# A Minibinder for a Bacteroidota Winged Helix-Turn-Helix Protein

The target is a winged helix-turn-helix domain-containing protein from Bacteroidota, shown here as what may be one domain of it.

Target sequence: MIDTLFSGKIRAKLLSRLLVNPNTLVHLRQLSRELNVSSNTVRIELNKLKEASIIAEVDTNDGRIKKYAADTSHPLFEELRSILLKYLGIDQLLEVIFEKIGNLEKVYITGDLAQGKPVAIIDLVLVGDIDREYFNSLVFKAEELLKKKIRAAIYSSVDFNMEVLEGVPHLLVFDVED

Starting binder, 67 residues: MLDKLKQLVKIFFPGKPEEYAKELLKAIKSGDDEEFKEVLKKFAKEDDDDDDEFFVPIALEFIKKLV

Computed backbone of the complex, before any changes:
């Protein structure tokens, strides 16, 4: 159902691509390749979203390449992002897994889902002193609910550092200090 | 409510955001969810967005939060 909702809808895909991970800067040619549509088609849709103030152009060091990012100051940014997270299944992961595990410090989603793209396999990186048997039982429930497979790498606080995520799209979705 | 509806409409139907927001508000006051959905589908057709089932569920979620 969620995959069908995003299928064939350029505006919905652009909103998800830019708003789900608001630290993302993406240029026109990259979006054209990812969506498999012409740069002109993508530019038209980006201009509509820019006129609505939900995204902004960001100047680059080169000054010749336009990049785009979500405008997190938009009055509806948080509400739109929350709905997108729901349709991608990320809210369900919070409710079924992350809020139930004790000693969980951080969770990152990685890969395509971290870029707001629907996936069949959800990739996670968890940080904390995690009971693997209990985690596996929660994953089983989440996989049944979401109809998706979950792959997870688990690190202790001592073993984890941000180099693990270097070069990999990632989105922080749980932080015990929040 | 009307200002938030205008902002939502600008994102999905940028052609006539004030007129569309007023139509949505009238449909909300009628209290009929099906009438509200039909108004949203009408906007999608008028704004060259015929197959955009994406907006209808999002608008419904916004209305639940506003009411």

The structures and outcomes below are computed, not measured: each change in binding is a model's prediction, read from the modelled interface of that variant.

1. Round 1 made one mutation in the binder's second helix, Lys29 to Arg. The Lys29 to Arg variant was predicted to be neither a better nor a worse binder than the baseline, here the starting design, which therefore stayed in place. Lys29 had no steady contact with the target, and neither did Arg29. The swap also kept the positive charge, so a flat result is what one would expect from a position away from the interface. A small new contact between the binder's Ile58 and the target's Tyr87 made no visible difference.

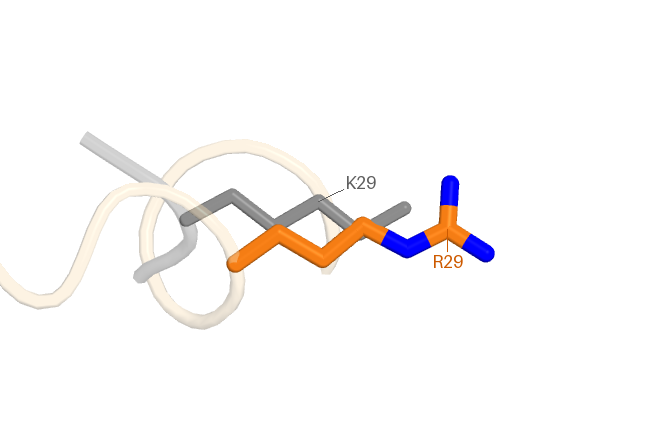
Binder Lys29 to Arg, with the old side chain in gray and the new one in orange; target residues are drawn in blue where close enough, and here none is. Only one of the repeated predictions is pictured each time, with dashes for its possible hydrogen bonds; some don't hold up in repeat predictions, and the text doesn't count them.

2. Round 2 combined three mutations: Gln7 to Met in the first helix, and Pro57 to Asn and Leu60 to Phe in the fourth. Carrying all three, the binder was predicted to bind better than the baseline, and it became the new baseline. Gln7 had rested against the target's His74 and Leu76; Met7 lay against His74 and Pro75. Pro57 had packed on the target's Tyr87, which Asn57 scarcely reached, and position 60 had no steady contact before or after. Elsewhere, the binder's Asp47 formed a salt bridge with the target's Arg11, Phe54 reached Tyr87 and Phe55 reached Ala12. Nonpolar Met may suit the loop around Pro75 better than polar Gln, but the three mutations came together and none can be credited alone.

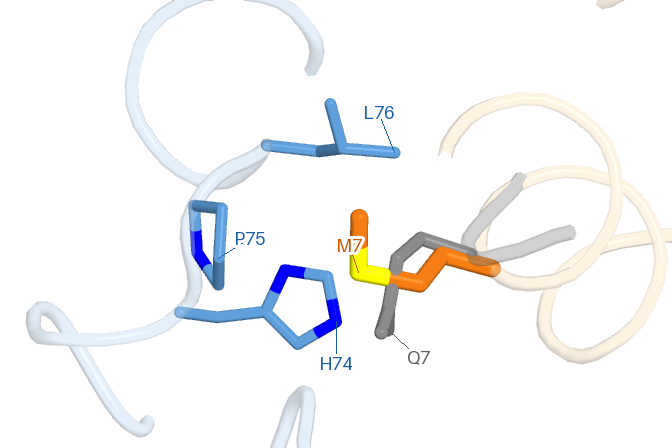
Binder Gln7 to Met, beside the target's His74, Pro75 and Leu76.

3. Round 3 changed Asp52, in the loop before the binder's fourth helix, to Phe. Compared with the baseline, Asp52 to Phe was predicted to preserve affinity for the target, and the baseline stayed. Asp52 had packed on the target's Lys9, whereas Phe52 found no steady partner. The whole binder also shifted in the model. It lost the Asp47 salt bridge with Arg11 and the contacts of Phe12 with Leu80 and Pro14 with Arg11, while Phe54, Ile58 and Glu61 gained contacts with Leu84 or Ile83. These gains may have offset the losses, though with so much moving at once that is only a guess.

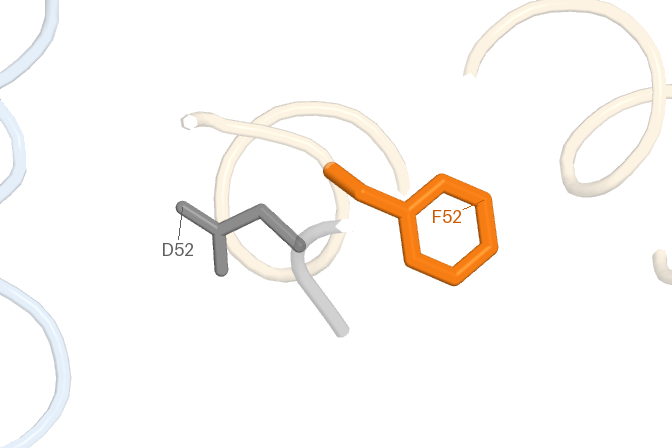
Binder Asp52 to Phe, with the old binder laid onto the new pose; no target residue lies close enough to be drawn.

4. Round 4 shortened a side chain near the end of the binder's fourth helix, Leu66 to Ala. The Leu66 to Ala variant was predicted to bind the target about as well, and the baseline was unchanged. Leu66 had packed on the target's Leu76 and Glu79, but Ala66 kept only a faint touch on Glu79. Meanwhile the binder's Met7 came to rest on Leu76, which may have made up for some of the lost nonpolar contact.

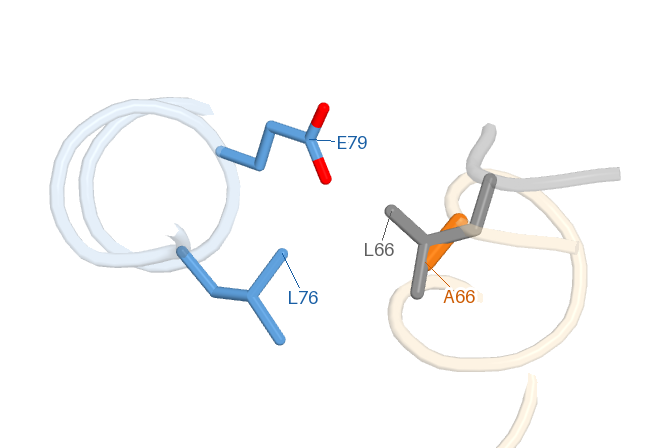
Binder Leu66 to Ala, beside the target's Leu76 and Glu79.

5. Round 5 added a hydroxyl group to an aromatic ring in the first helix, Phe12 to Tyr. The Phe12 to Tyr variant looked like a worse binder than the baseline in the prediction, and it was set aside. Phe12 had packed on the target's Leu80, while its backbone hydrogen-bonded to Arg11. The model could not place Tyr12 with confidence, so its new contacts are unknown. A likely reason for the loss is that a polar hydroxyl sits poorly where the ring had met a leucine.

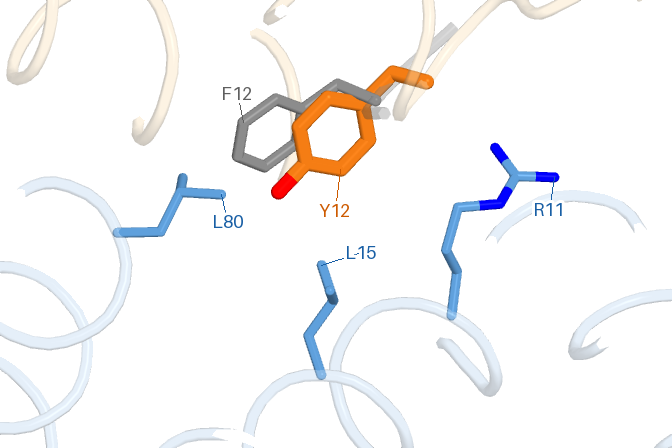
Binder Phe12 to Tyr, beside the target's Arg11, Leu15 and Leu80.

6. Round 6 replaced an aromatic side chain in the fourth helix with a flexible one, Phe54 to Met. Carrying Phe54 to Met, the binder was predicted to bind like the baseline, which was kept. Phe54 had packed on the target's Leu5, Phe6 and Tyr87; Met54 still covered Leu5 and Tyr87 but let go of Phe6. Both side chains are large and nonpolar, which probably explains why so little changed. Met7 also gained contact with Leu76, and the backbone of the binder's Asp50 with Lys9.

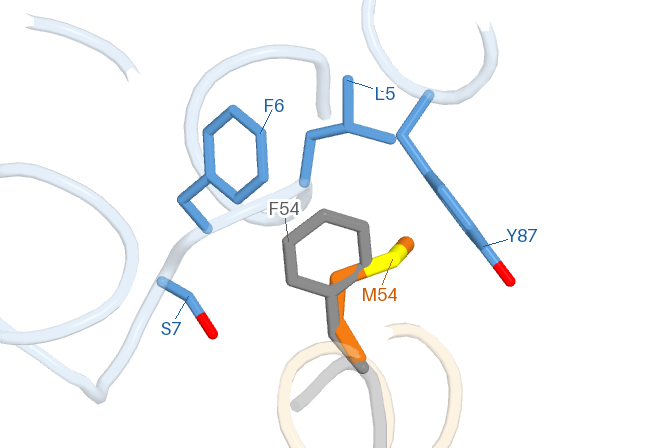
Binder Phe54 to Met, beside the target's Leu5, Phe6, Ser7 and Tyr87.

7. Round 7 lengthened an acid in the loop before the fourth helix, Asp48 to Glu. Compared with the baseline, Asp48 to Glu was predicted to preserve affinity, and the baseline stayed. Asp48 had formed a salt bridge with the target's Lys9. Glu48 formed one with Arg11 instead, though it also lay near the like-charged Glu45 of the target. One ion pair appears to have stood in for the other.

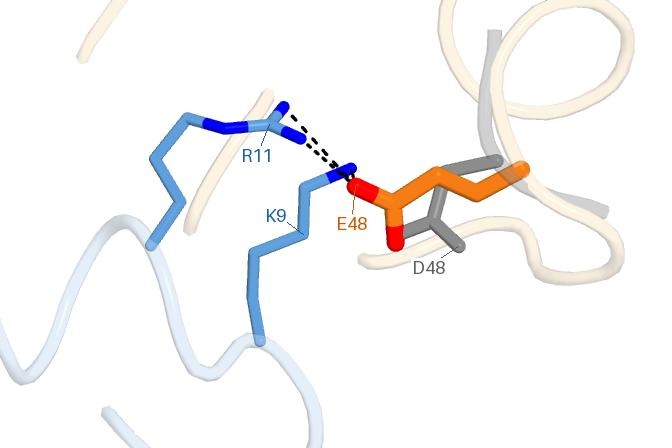
Binder Asp48 to Glu, beside the target's Lys9 and Arg11.

8. Round 8 combined Met7 to Arg and Phe12 to Tyr in the first helix with Leu66 to Met in the fourth. The triple variant was predicted to bind the target far worse, and none of its mutations was kept. Met7 had packed on His74 and Pro75, Phe12 on Leu80, and Leu66 on Leu76 and Glu79. None of the three replacements was placed with confidence. Phe12 to Tyr had already been unfavorable alone; a charged Arg7 in place of a nonpolar side chain may have added to the harm, but the shares cannot be separated.

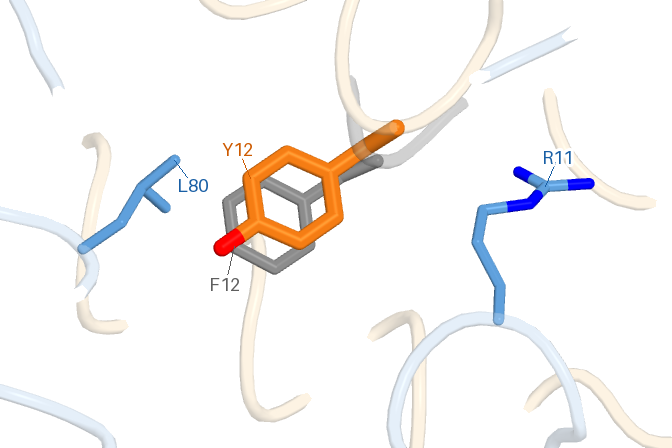
Binder Phe12 to Tyr, from the triple variant, beside the target's Arg11 and Leu80.

9. Round 9 shortened an acid in the fourth helix, Glu61 to Asp. The Glu61 to Asp variant looked like a better binder than the baseline in the prediction, and it became the new baseline. Glu61 had formed a salt bridge with the target's Lys86, along with a hydrogen bond and packing to Tyr87. Asp61 gave up the salt bridge, kept both contacts with Tyr87 and added packing on Ile83. Met7 also reached Leu76, and the backbone of Asn57 hydrogen-bonded to Tyr87. The shorter acid may simply fit closer to this surface, making the lost ion pair affordable.

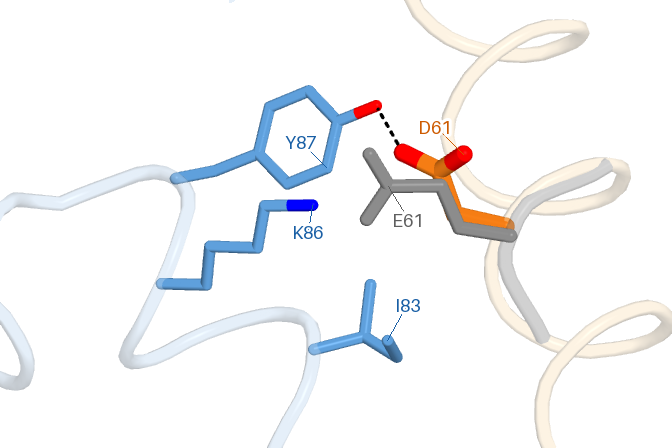
Binder Glu61 to Asp, beside the target's Ile83, Lys86 and Tyr87.

10. Round 10 returned to the loop with Asp52 to Phe, now on the updated baseline. Carrying Asp52 to Phe, the binder was predicted to bind far worse than the baseline, which stayed. In this baseline the Asp52 side chain packed on Lys9 and also hydrogen-bonded to its backbone. Phe52 had no steady contact, and a new touch between Phe54 and the target's Phe6 did not compensate. Phe cannot replace the acid's hydrogen bond, which may be why the mutation cost more here than in round 3.

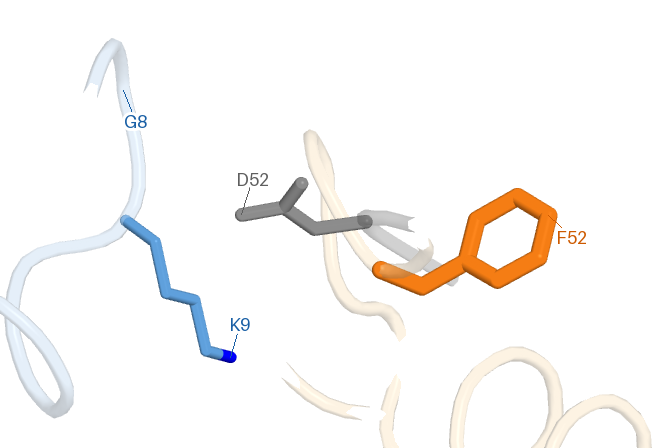
Binder Asp52 to Phe on the updated baseline, beside the target's Gly8 and Lys9.

11. Round 11 made three mutations in the fourth helix: Phe54 to Ala, Asp61 to Glu and Phe62 to His. Compared with the baseline, the combination was predicted to reduce affinity for the target, and it was dropped. Ala54 lost Phe54's packing on Thr4, Leu5 and Tyr87, Glu61 lost Asp61's contacts with Ile83 and Tyr87, and His62 kept only Glu79 of the four residues Phe62 had covered. The binder shifted, trading some contacts for others. Less nonpolar surface is a plausible cause, but no single mutation can be blamed.

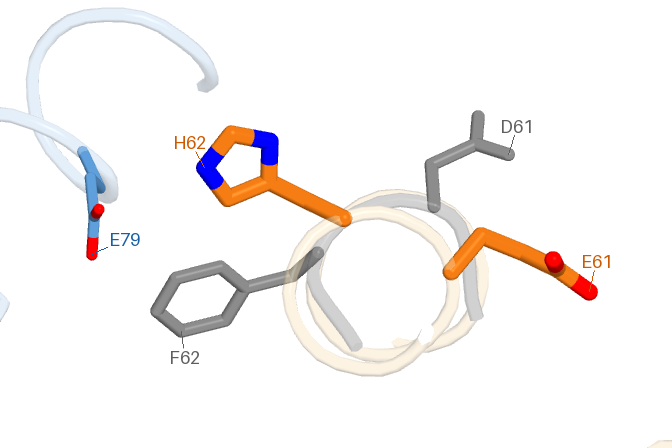
Binder Phe62 to His and Asp61 to Glu, with the old binder laid onto the new pose, beside the target's Glu79.

12. Round 12 kept the charge but lengthened the side chain at the same loop position, Asp52 to Glu. The Asp52 to Glu variant was predicted to bind the target worse, and the baseline stayed. Like Phe52, Glu52 lost the packing on Lys9 and the hydrogen bond to its backbone. Charge alone was apparently not enough; the length of the acid seems to matter too.

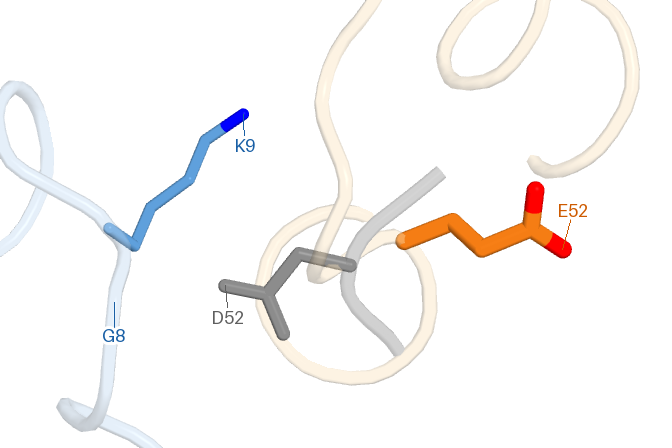
Binder Asp52 to Glu, beside the target's Gly8 and Lys9.

13. Round 13 put an aromatic residue at the neighboring acid, Asp48 to Tyr. The Asp48 to Tyr variant looked like a far worse binder than the baseline in the prediction, and it was not kept. Tyr48 packed on the target's Arg11 and hydrogen-bonded to it, but Asp48's salt bridge with Lys9 was gone, as was the one between Asp47 and Arg11. Tyr carries no negative charge to balance these basic residues, which Glu48 in round 7 still did.

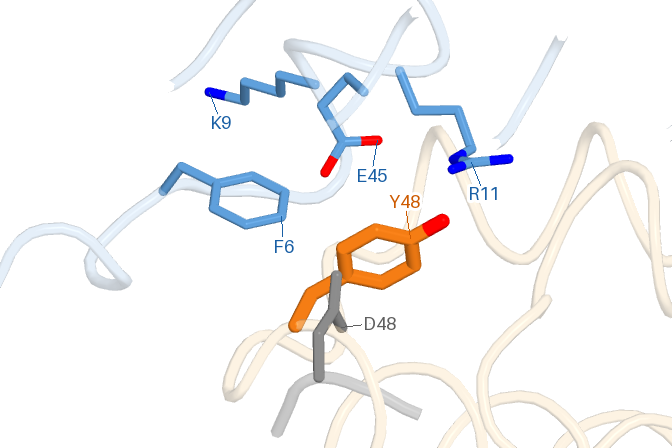
Binder Asp48 to Tyr, beside the target's Phe6, Lys9, Arg11 and Glu45.

14. Round 14 exchanged a charged side chain in the first helix for an aromatic one, Lys10 to Phe. Carrying Lys10 to Phe, the binder was predicted to bind worse than the baseline, which stayed. Lys10 had packed on the target's Ala52; Phe10 covered both Ala52 and Glu51. However, Met7 lost His74 and Pro75, and Ile11 lost Leu15. The bulky ring may have disturbed its neighbors in the helix.

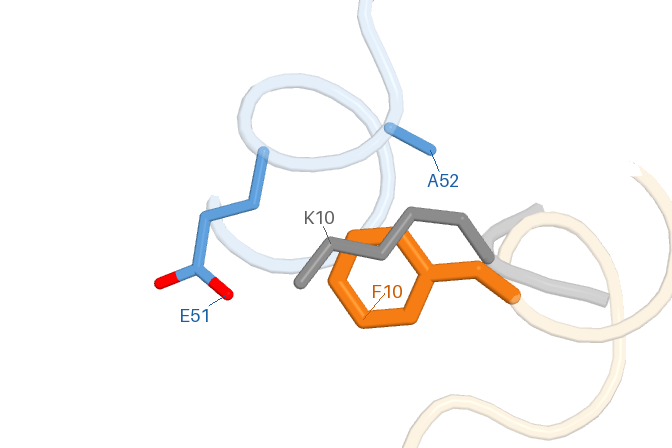
Binder Lys10 to Phe, beside the target's Glu51 and Ala52.

15. Round 15 replaced an aromatic side chain in the fourth helix with a smaller nonpolar one, Phe62 to Leu. Compared with the baseline, Phe62 to Leu was predicted to enhance affinity for the target, and it was carried forward. Phe62 had packed on the target's Leu76, Glu79, Leu80 and Ile83; Leu62 kept all but Leu76. Lys65 gained contact with Glu79 and the backbone of Asp50 with Lys9, while Leu66 lost Glu79. A compact nonpolar side chain seems to suit this patch at least as well as a ring.

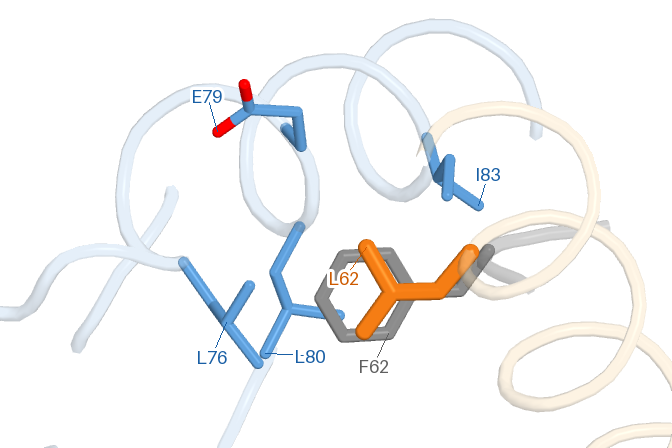
Binder Phe62 to Leu, beside the target's Leu76, Glu79, Leu80 and Ile83.

The best design overall was the one from round 15, predicted to bind far better than the starting design. It carries Gln7 to Met, Pro57 to Asn, Leu60 to Phe, Glu61 to Asp and Phe62 to Leu.

Final binder: MLDKLKMLVKIFFPGKPEEYAKELLKAIKSGDDEEFKEVLKKFAKEDDDDDDEFFVNIAFDLIKKLV

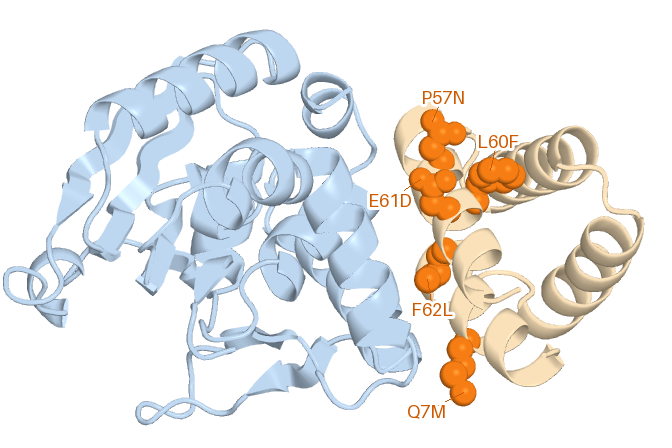
The whole final complex, with the target in pale blue, the binder in pale orange, and the side chains that differ from the start as orange spheres.

What this target wants, as far as the predictions go, is a nonpolar face bordered by well-placed acids. In the binder's first helix they favor Phe over Tyr at position 12 and Lys over Phe at position 10. Met at position 7 appeared in a favorable combination and Arg in an unfavorable one, so a nonpolar residue there is a reasonable but unproven choice.

In the fourth helix, position 62 favors Leu, packed against the target's Leu80 and Ile83. Position 54 accepts Phe or Met, while Ala was seen only within a weaker combination. Position 61 favors Asp over Glu beside Tyr87, and position 66 tolerated trimming to Ala.

In the loop, position 48 wants a negative charge, either Asp or Glu, facing the target's Lys9 and Arg11; Tyr is best avoided. Position 52 favors Asp over Glu or Phe, although Phe was neutral in the earlier baseline and Asp52 makes no listed contact in the final model. The predictions therefore advise against giving up acids near Lys9 and Arg11, adding polar groups where Phe12 sits, or forcing a large ring in at position 10.